Student: What is the target, and where does the binder sit?

Tutor: It is an FHA domain-containing protein from Bacillales, possibly just one domain of it. The site spans strands and loops near its N-terminus and a largely hydrophobic helix.

Student: The target sequence is: MMGLSFLIVKQGVPYQEDTTIPLEKSCVVIGRTTDSAEDTDIAFSSIFVSRKHFAIHEENGQYYIEDLDSKNGTYVNHNRLQPNEKTLLQHTDHISLAHGHVLLTFSTYNLNDTIDIVPFLKAANAMLVTDLSLDPIKQELSVHDECFAFSEKEYKCIELLVQNQRQFVSKDEIKTYVWPERSPSIDEIPDVSSEEVNALIYRIRQKTQQVLAIENIRSKGYILSLKESAANRL

The starting design, a 76-residue minibinder with two helices, is: MNFNSFLSRSQRRFMLEQLIEQLLIIIEHLEEKIERKEKAGSDDKEAKEKLERDKRILKIAQEILEKARRMLKRLQ

Predicted starting complex, target first:
Amino acid sequence: MMGLSFLIVKQGVPYQEDTTIPLEKSCVVIGRTTDSAEDTDIAFSSIFVSRKHFAIHEENGQYYIEDLDSKNGTYVNHNRLQPNEKTLLQHTDHISLAHGHVLLTFSTYNLNDTIDIVPFLKAANAMLVTDLSLDPIKQELSVHDECFAFSEKEYKCIELLVQNQRQFVSKDEIKTYVWPERSPSIDEIPDVSSEEVNALIYRIRQKTQQVLAIENIRSKGYILSLKESAANRL
Amino acid sequence: MNFNSFLSRSQRRFMLEQLIEQLLIIIEHLEEKIERKEKAGSDDKEAKEKLERDKRILKIAQEILEKARRMLKRLQ
């Protein structure tokens, strides 16, 4: 009889609160997201997370946590772990790292009581329904079941808007992020017209209008959001 | 300014593969549990309600599995 063991993300970019991440390998490495094709098993975006921060080991049905000599340390139930030392990990242990920017709960579930599976299924369903995901290597955006490919400038623009979803992004911010090569100096706005920004947004809208709303705010900038008709997304 | 999260393609593939494996384990377990309970044929009201709950949970797990497989196929 196999049980299920998980990390539940209480806080940790890129995951939504209460995302459940299954632990299926005998050694799972947790660390920081990088631009390379580096194989961290579970990754967080915070710069305070080390590239290889800690590991969870499964041995004969018991779980252990090991800090991999991280810069900022790994804490279990508010106690800092000794680097490179395995510590027993128990159901409901709270894992904290990156100055509190990443907060996790370790959980195990016994498959003999079916009601214990419901939290896992709820988290899994939410992950599959609501995610925006970016792939900077392929220059792609994934929204739910749909994938959109972009040119280099289009990708930079949608990347900025997604990073700031539901928040105002000015045209000057877009110019600076998308066309840094056209900036005369570090503190100057790139030599890019509002028309060029509007044309870029138009092309992005044409590709994504079925799933995204990109609202023009009084000709000063834009706000990106997911379209709110989630009930129509079967 | 907040930092919006992004998953790399390999991170998304890993998560979907792990989710699918866990769902397959859960579905197999639920199917076996339901079969045992149906063979037992209990007249107890609470046992029948628990069986129907288990069947609903199985259906949800199967729907999530199907969606996860479609998303994984698109990453390949």

Tutor: All the structures and outcomes here are model predictions, untested by experiment.

Student: Binder E21 sits in helix 1, near the like-charged target E24. What does E21K do?

Tutor: It is predicted to be neutral, so the start remains the running best. The lysine packs against E24, but removing that repulsion seems to matter little.

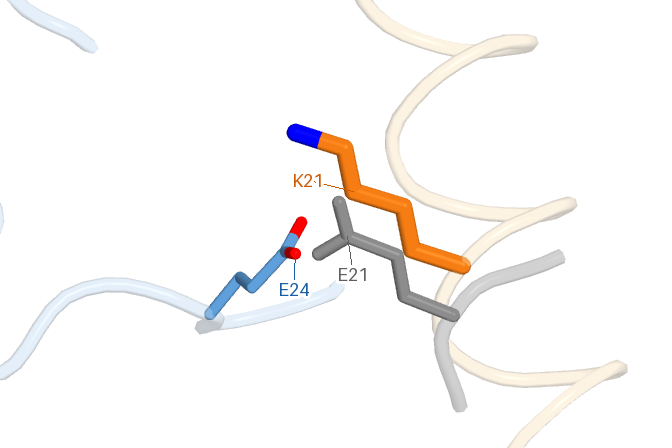
E21K beside target E24, with the old side chain gray, the new one orange and the target blue. Only one of the repeated predictions is pictured each time, with dashes for its possible hydrogen bonds; the text counts only contacts that most of the models share.

Student: What about M1R/F6L/I25V/I26T? In the binder, M1 has no steady partner, F6 grazes target P14, I25 grazes target L111, and I26 rests on target L4, I117 and F120.

Tutor: The calculation disfavors this variant and finds no reliable pose. Polar threonine may suit that greasy patch poorly, though no mutation is isolated.

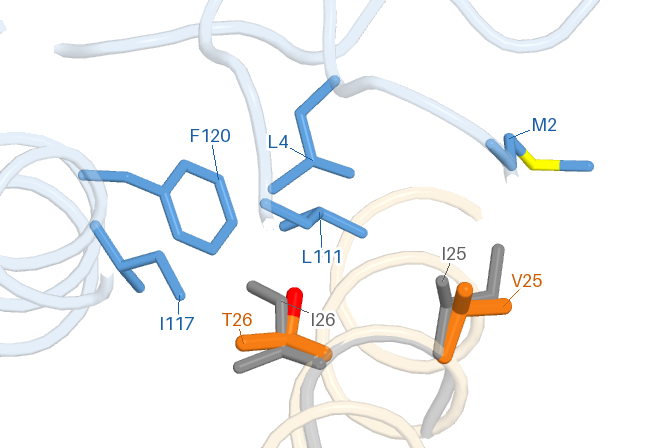
I26T and I25V, overlaid on the earlier pose, near target L4, L111, I117 and F120.

Student: And N4Y/Q22D/I26R/R74H? Besides I26, this changes N4, which lacks steady contacts, Q22, against target L4, P22 and F120, and R74, against target D145.

Tutor: The predicted effect is negative, with the binder's placement uncertain. Putting two charges against hydrophobic surface is a plausible cause.

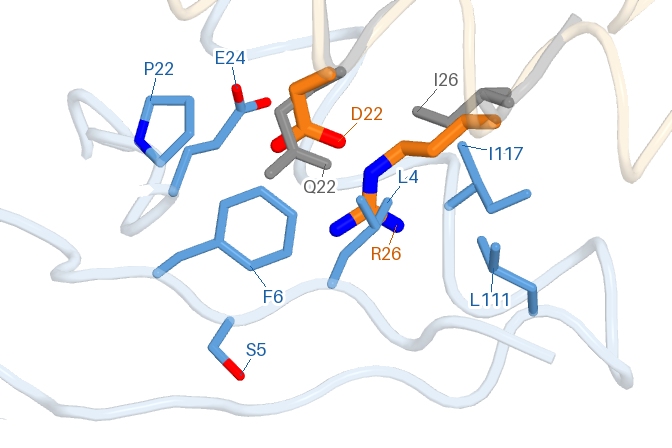
I26R and Q22D, overlaid on the earlier pose, near target L4, P22, E24 and I117.

Student: F6V changes the binder loop residue that brushes target P14. How does it fare?

Tutor: It is predicted to be tolerated, but is not kept. Valine packs on P14 and the pose shifts, so the aromatic ring appears dispensable.

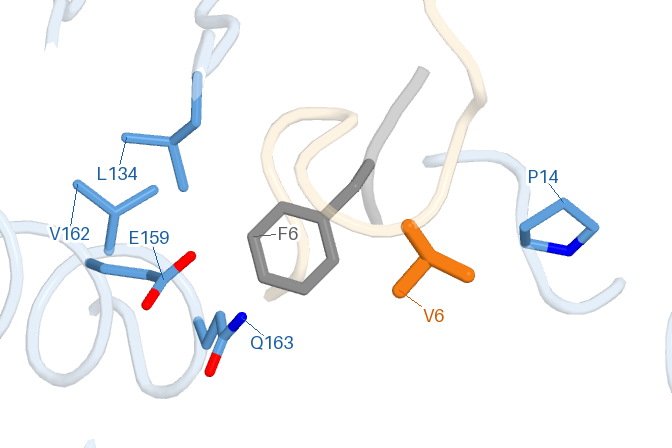
F6V with target P14, L134 and V162.

Student: A61, in binder helix 2, contacts target L121. What of A61L?

Tutor: That is predicted to be harmful. No dependable pose emerges, perhaps because leucine needs more room than this spot offers.

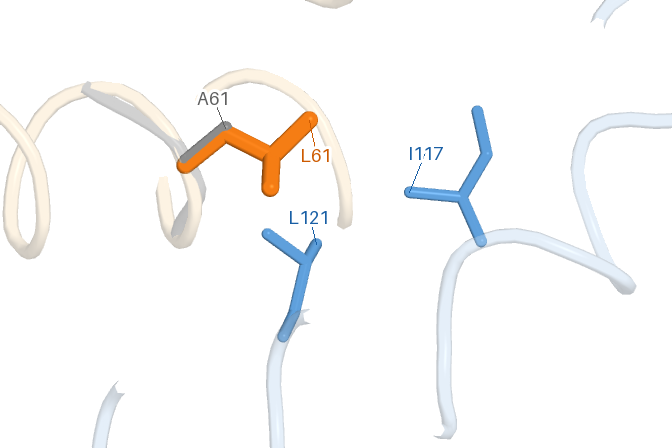
A61L, overlaid on the earlier pose, with target I117 and L121.

Student: F14W replaces a helix 1 residue that only skims target D41. Does it matter?

Tutor: It is predicted to be harmless, and the running best stands. Tryptophan reaches target I21, D41 and I42, yet the added contact brings no evident gain.

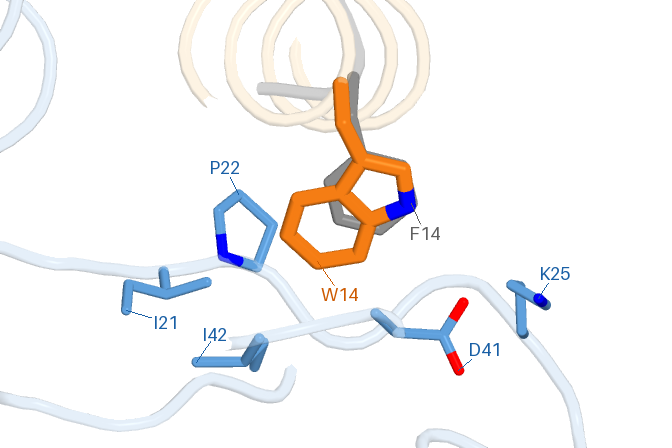
F14W with target I21, D41 and I42.

Student: Back at binder F6, lightly touching target P14, what does F6N do?

Tutor: The predicted effect is positive, making this the running best. Asparagine packs on P14 and the pose shifts: binder Q11 hydrogen-bonds to the backbone of target A43, and binder F14 meets target V28 and I42. Valine also shifts the pose, so the benefit may lie in these particular new contacts.

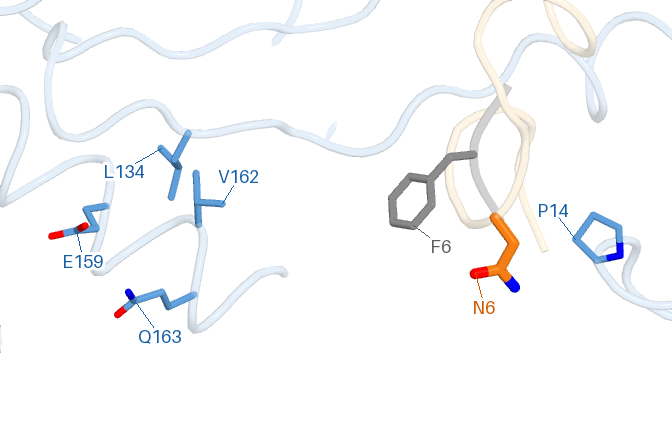
F6N with target P14, E159 and Q163.

Student: Binder Q18, in helix 1, packs on target P22 and E24 and hydrogen-bonds to the backbone of E24 and K25. What about Q18E?

Tutor: It is predicted to be deleterious. Glutamate keeps the same contacts, so they don't explain the result; a negative charge beside target E24 might.

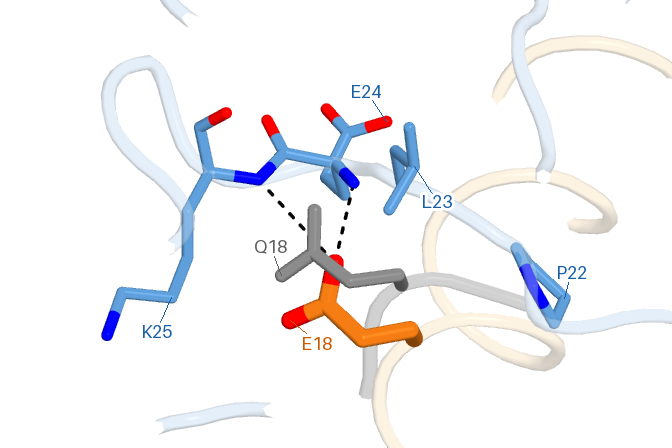
Q18E with target P22, E24 and K25.

Student: And N4Y/Q18D/D54E/M71K? Alongside Q18, this alters N4, grazing target D131, D54, hydrogen-bonded to target T114, and M71, resting on target L128.

Tutor: This variant is disfavored by the calculation, and its pose is unresolved. An acid at binder position 18 is again suspect, but the other mutations may contribute.

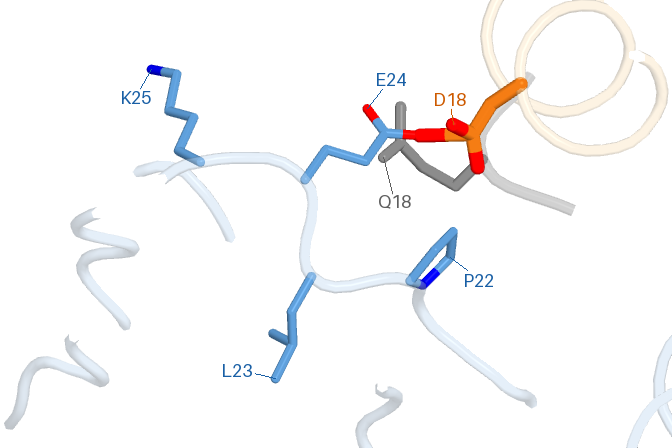
Q18D with target P22, E24 and K25.

Student: Binder I25, in helix 1, has only glancing contact with target L4, E24 and L111. What does I25R do?

Tutor: It is predicted to be strongly beneficial and becomes the running best. Arginine forms a salt bridge with target E24, hydrogen-bonds to the backbone of G3 and packs on M2. Its long, charged side chain probably reaches partners isoleucine cannot use, outweighing a lost hydrogen bond from binder H29 to target L111.

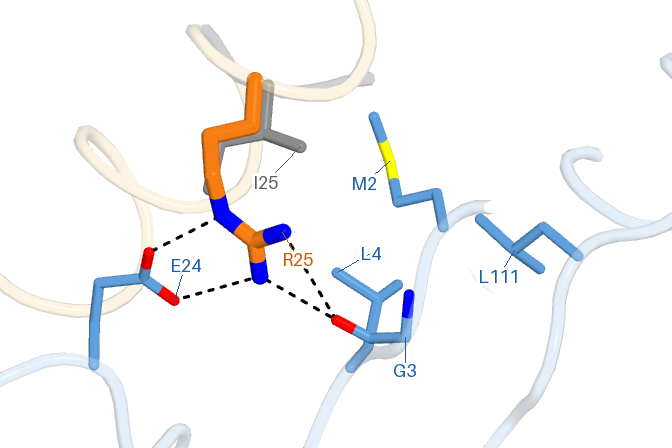
I25R with target M2, G3 and E24.

Student: Binder F3, in the N-terminal loop, lies on target M127 and T130. What about F3P?

Tutor: The predicted effect is negligible, and it is not adopted. Proline touches target Q16 instead, suggesting an adaptable binder tail.

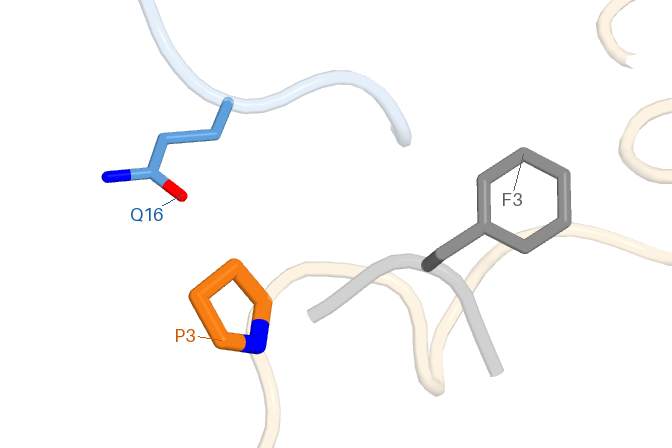
F3P with target Q16, the old binder overlaid on the new pose.

Student: How does L7Q/L30V/I57M/M71L fare? L7 contacts target P14 and Y15; L30, target T114 and I117; I57, those two and V118; and M71, target L128 and D145.

Tutor: It is predicted to be severely damaging. Binder V30 and M57 only graze the target, Q7 loses target P14, and binder Q11 loses its hydrogen bond. Looser packing is a likely reason, though no single mutation can be blamed.

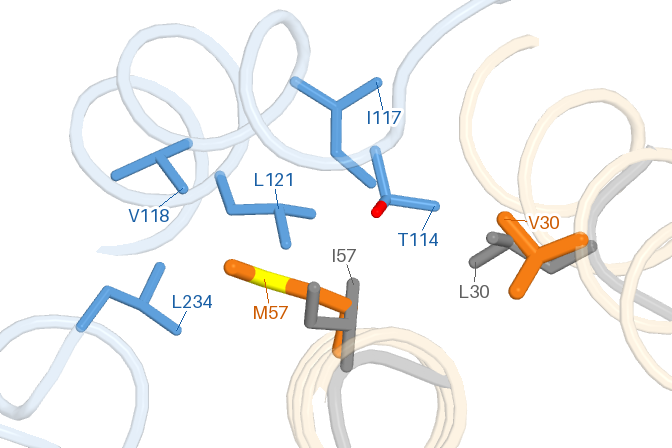
I57M and L30V with target T114, I117, V118 and L121.

Student: And F3L/S10M/L19M/I26E? F3 contacts target M127 and T130, S10 skims target A37, L19 lies on target F120, A124, M127 and L128, and I26 on target M2, L4, I117 and F120.

Tutor: The predicted effect is strongly negative, with no trustworthy pose. Glutamate in the hydrophobic patch around binder position 26 is one possible cause.

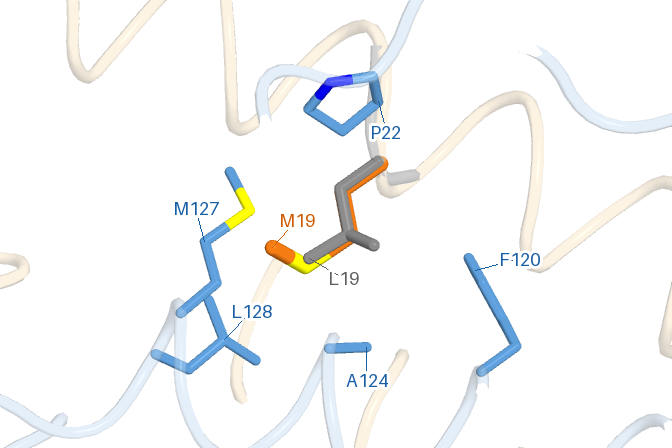
L19M, overlaid on the earlier pose, with target F120, A124, M127 and L128.

Student: Binder I57, in helix 2, packs against target T114, I117 and V118. What does I57W do?

Tutor: The calculation heavily disfavors it. Tryptophan gains target L121 but loses I117, while binder Q11 and F14 lose target A43 and V28. In this setting, its bulk may nudge the binder out of position.

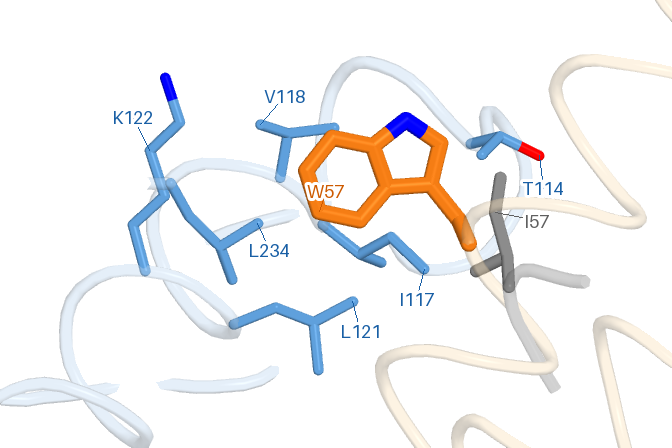
I57W with target T114, I117, V118 and L121.

Student: What about N4L/L19W/I26V/I57W? N4 touches target T130, L19 and I57 lie along the target helix, and I26 covers the patch around target L4 and F120.

Tutor: This variant is predicted to be advantageous and becomes the running best. Binder W19 keeps leucine's contacts, adds target F6, T20, P22 and A123, and hydrogen-bonds to the T20 backbone. Binder V26 retains its patch, L4 grazes target M127, and W57 packs on target D116, I117, V118 and L121. W19 may help by bridging strands and helix, but its effect is not isolated. Since I57W alone is predicted to be very harmful, its fit evidently depends on the accompanying mutations.

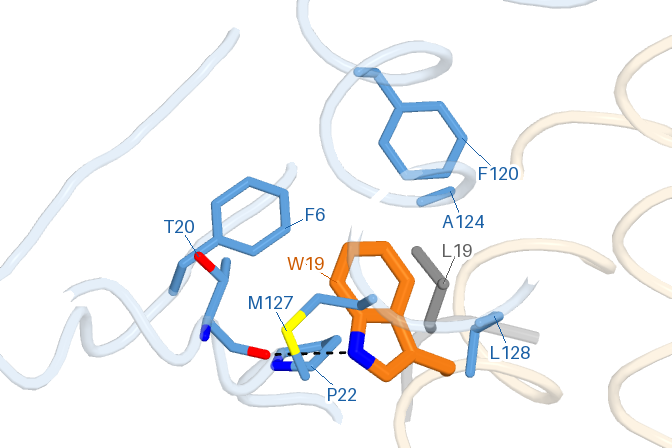
L19W with target F6, T20, P22, F120 and M127.

Student: Which design is best overall?

Tutor: That one, carrying N4L/F6N/L19W/I25R/I26V/I57W. It is heavily favored over the start, with a confidently predicted interface. Its sequence is: MNFLSNLSRSQRRFMLEQWIEQLLRVIEHLEEKIERKEKAGSDDKEAKEKLERDKRWLKIAQEILEKARRMLKRLQ

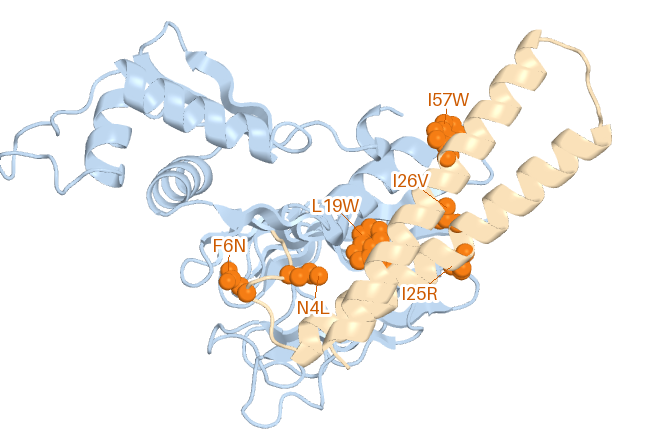
The final complex, target pale blue and binder pale orange, with side chains that differ from the start as orange spheres.

Student: So what does this target want from a binder?

Tutor: The predictions favor hydrophobic coverage of the target helix from I117 to L128, with polar anchors nearby. On the binder, that means a large hydrophobic residue at 19, isoleucine or valine at 26, and snug packing at 30 and 57. They also favor arginine at 25 for target E24, glutamines at 11 and 18 for backbone hydrogen bonds, and asparagine at 6.

They argue against an acid at 18, leucine in place of alanine at 61, and tryptophan at 57 on its own. Polar or charged residues at 26 also look unwise, though that evidence comes only from combined mutations.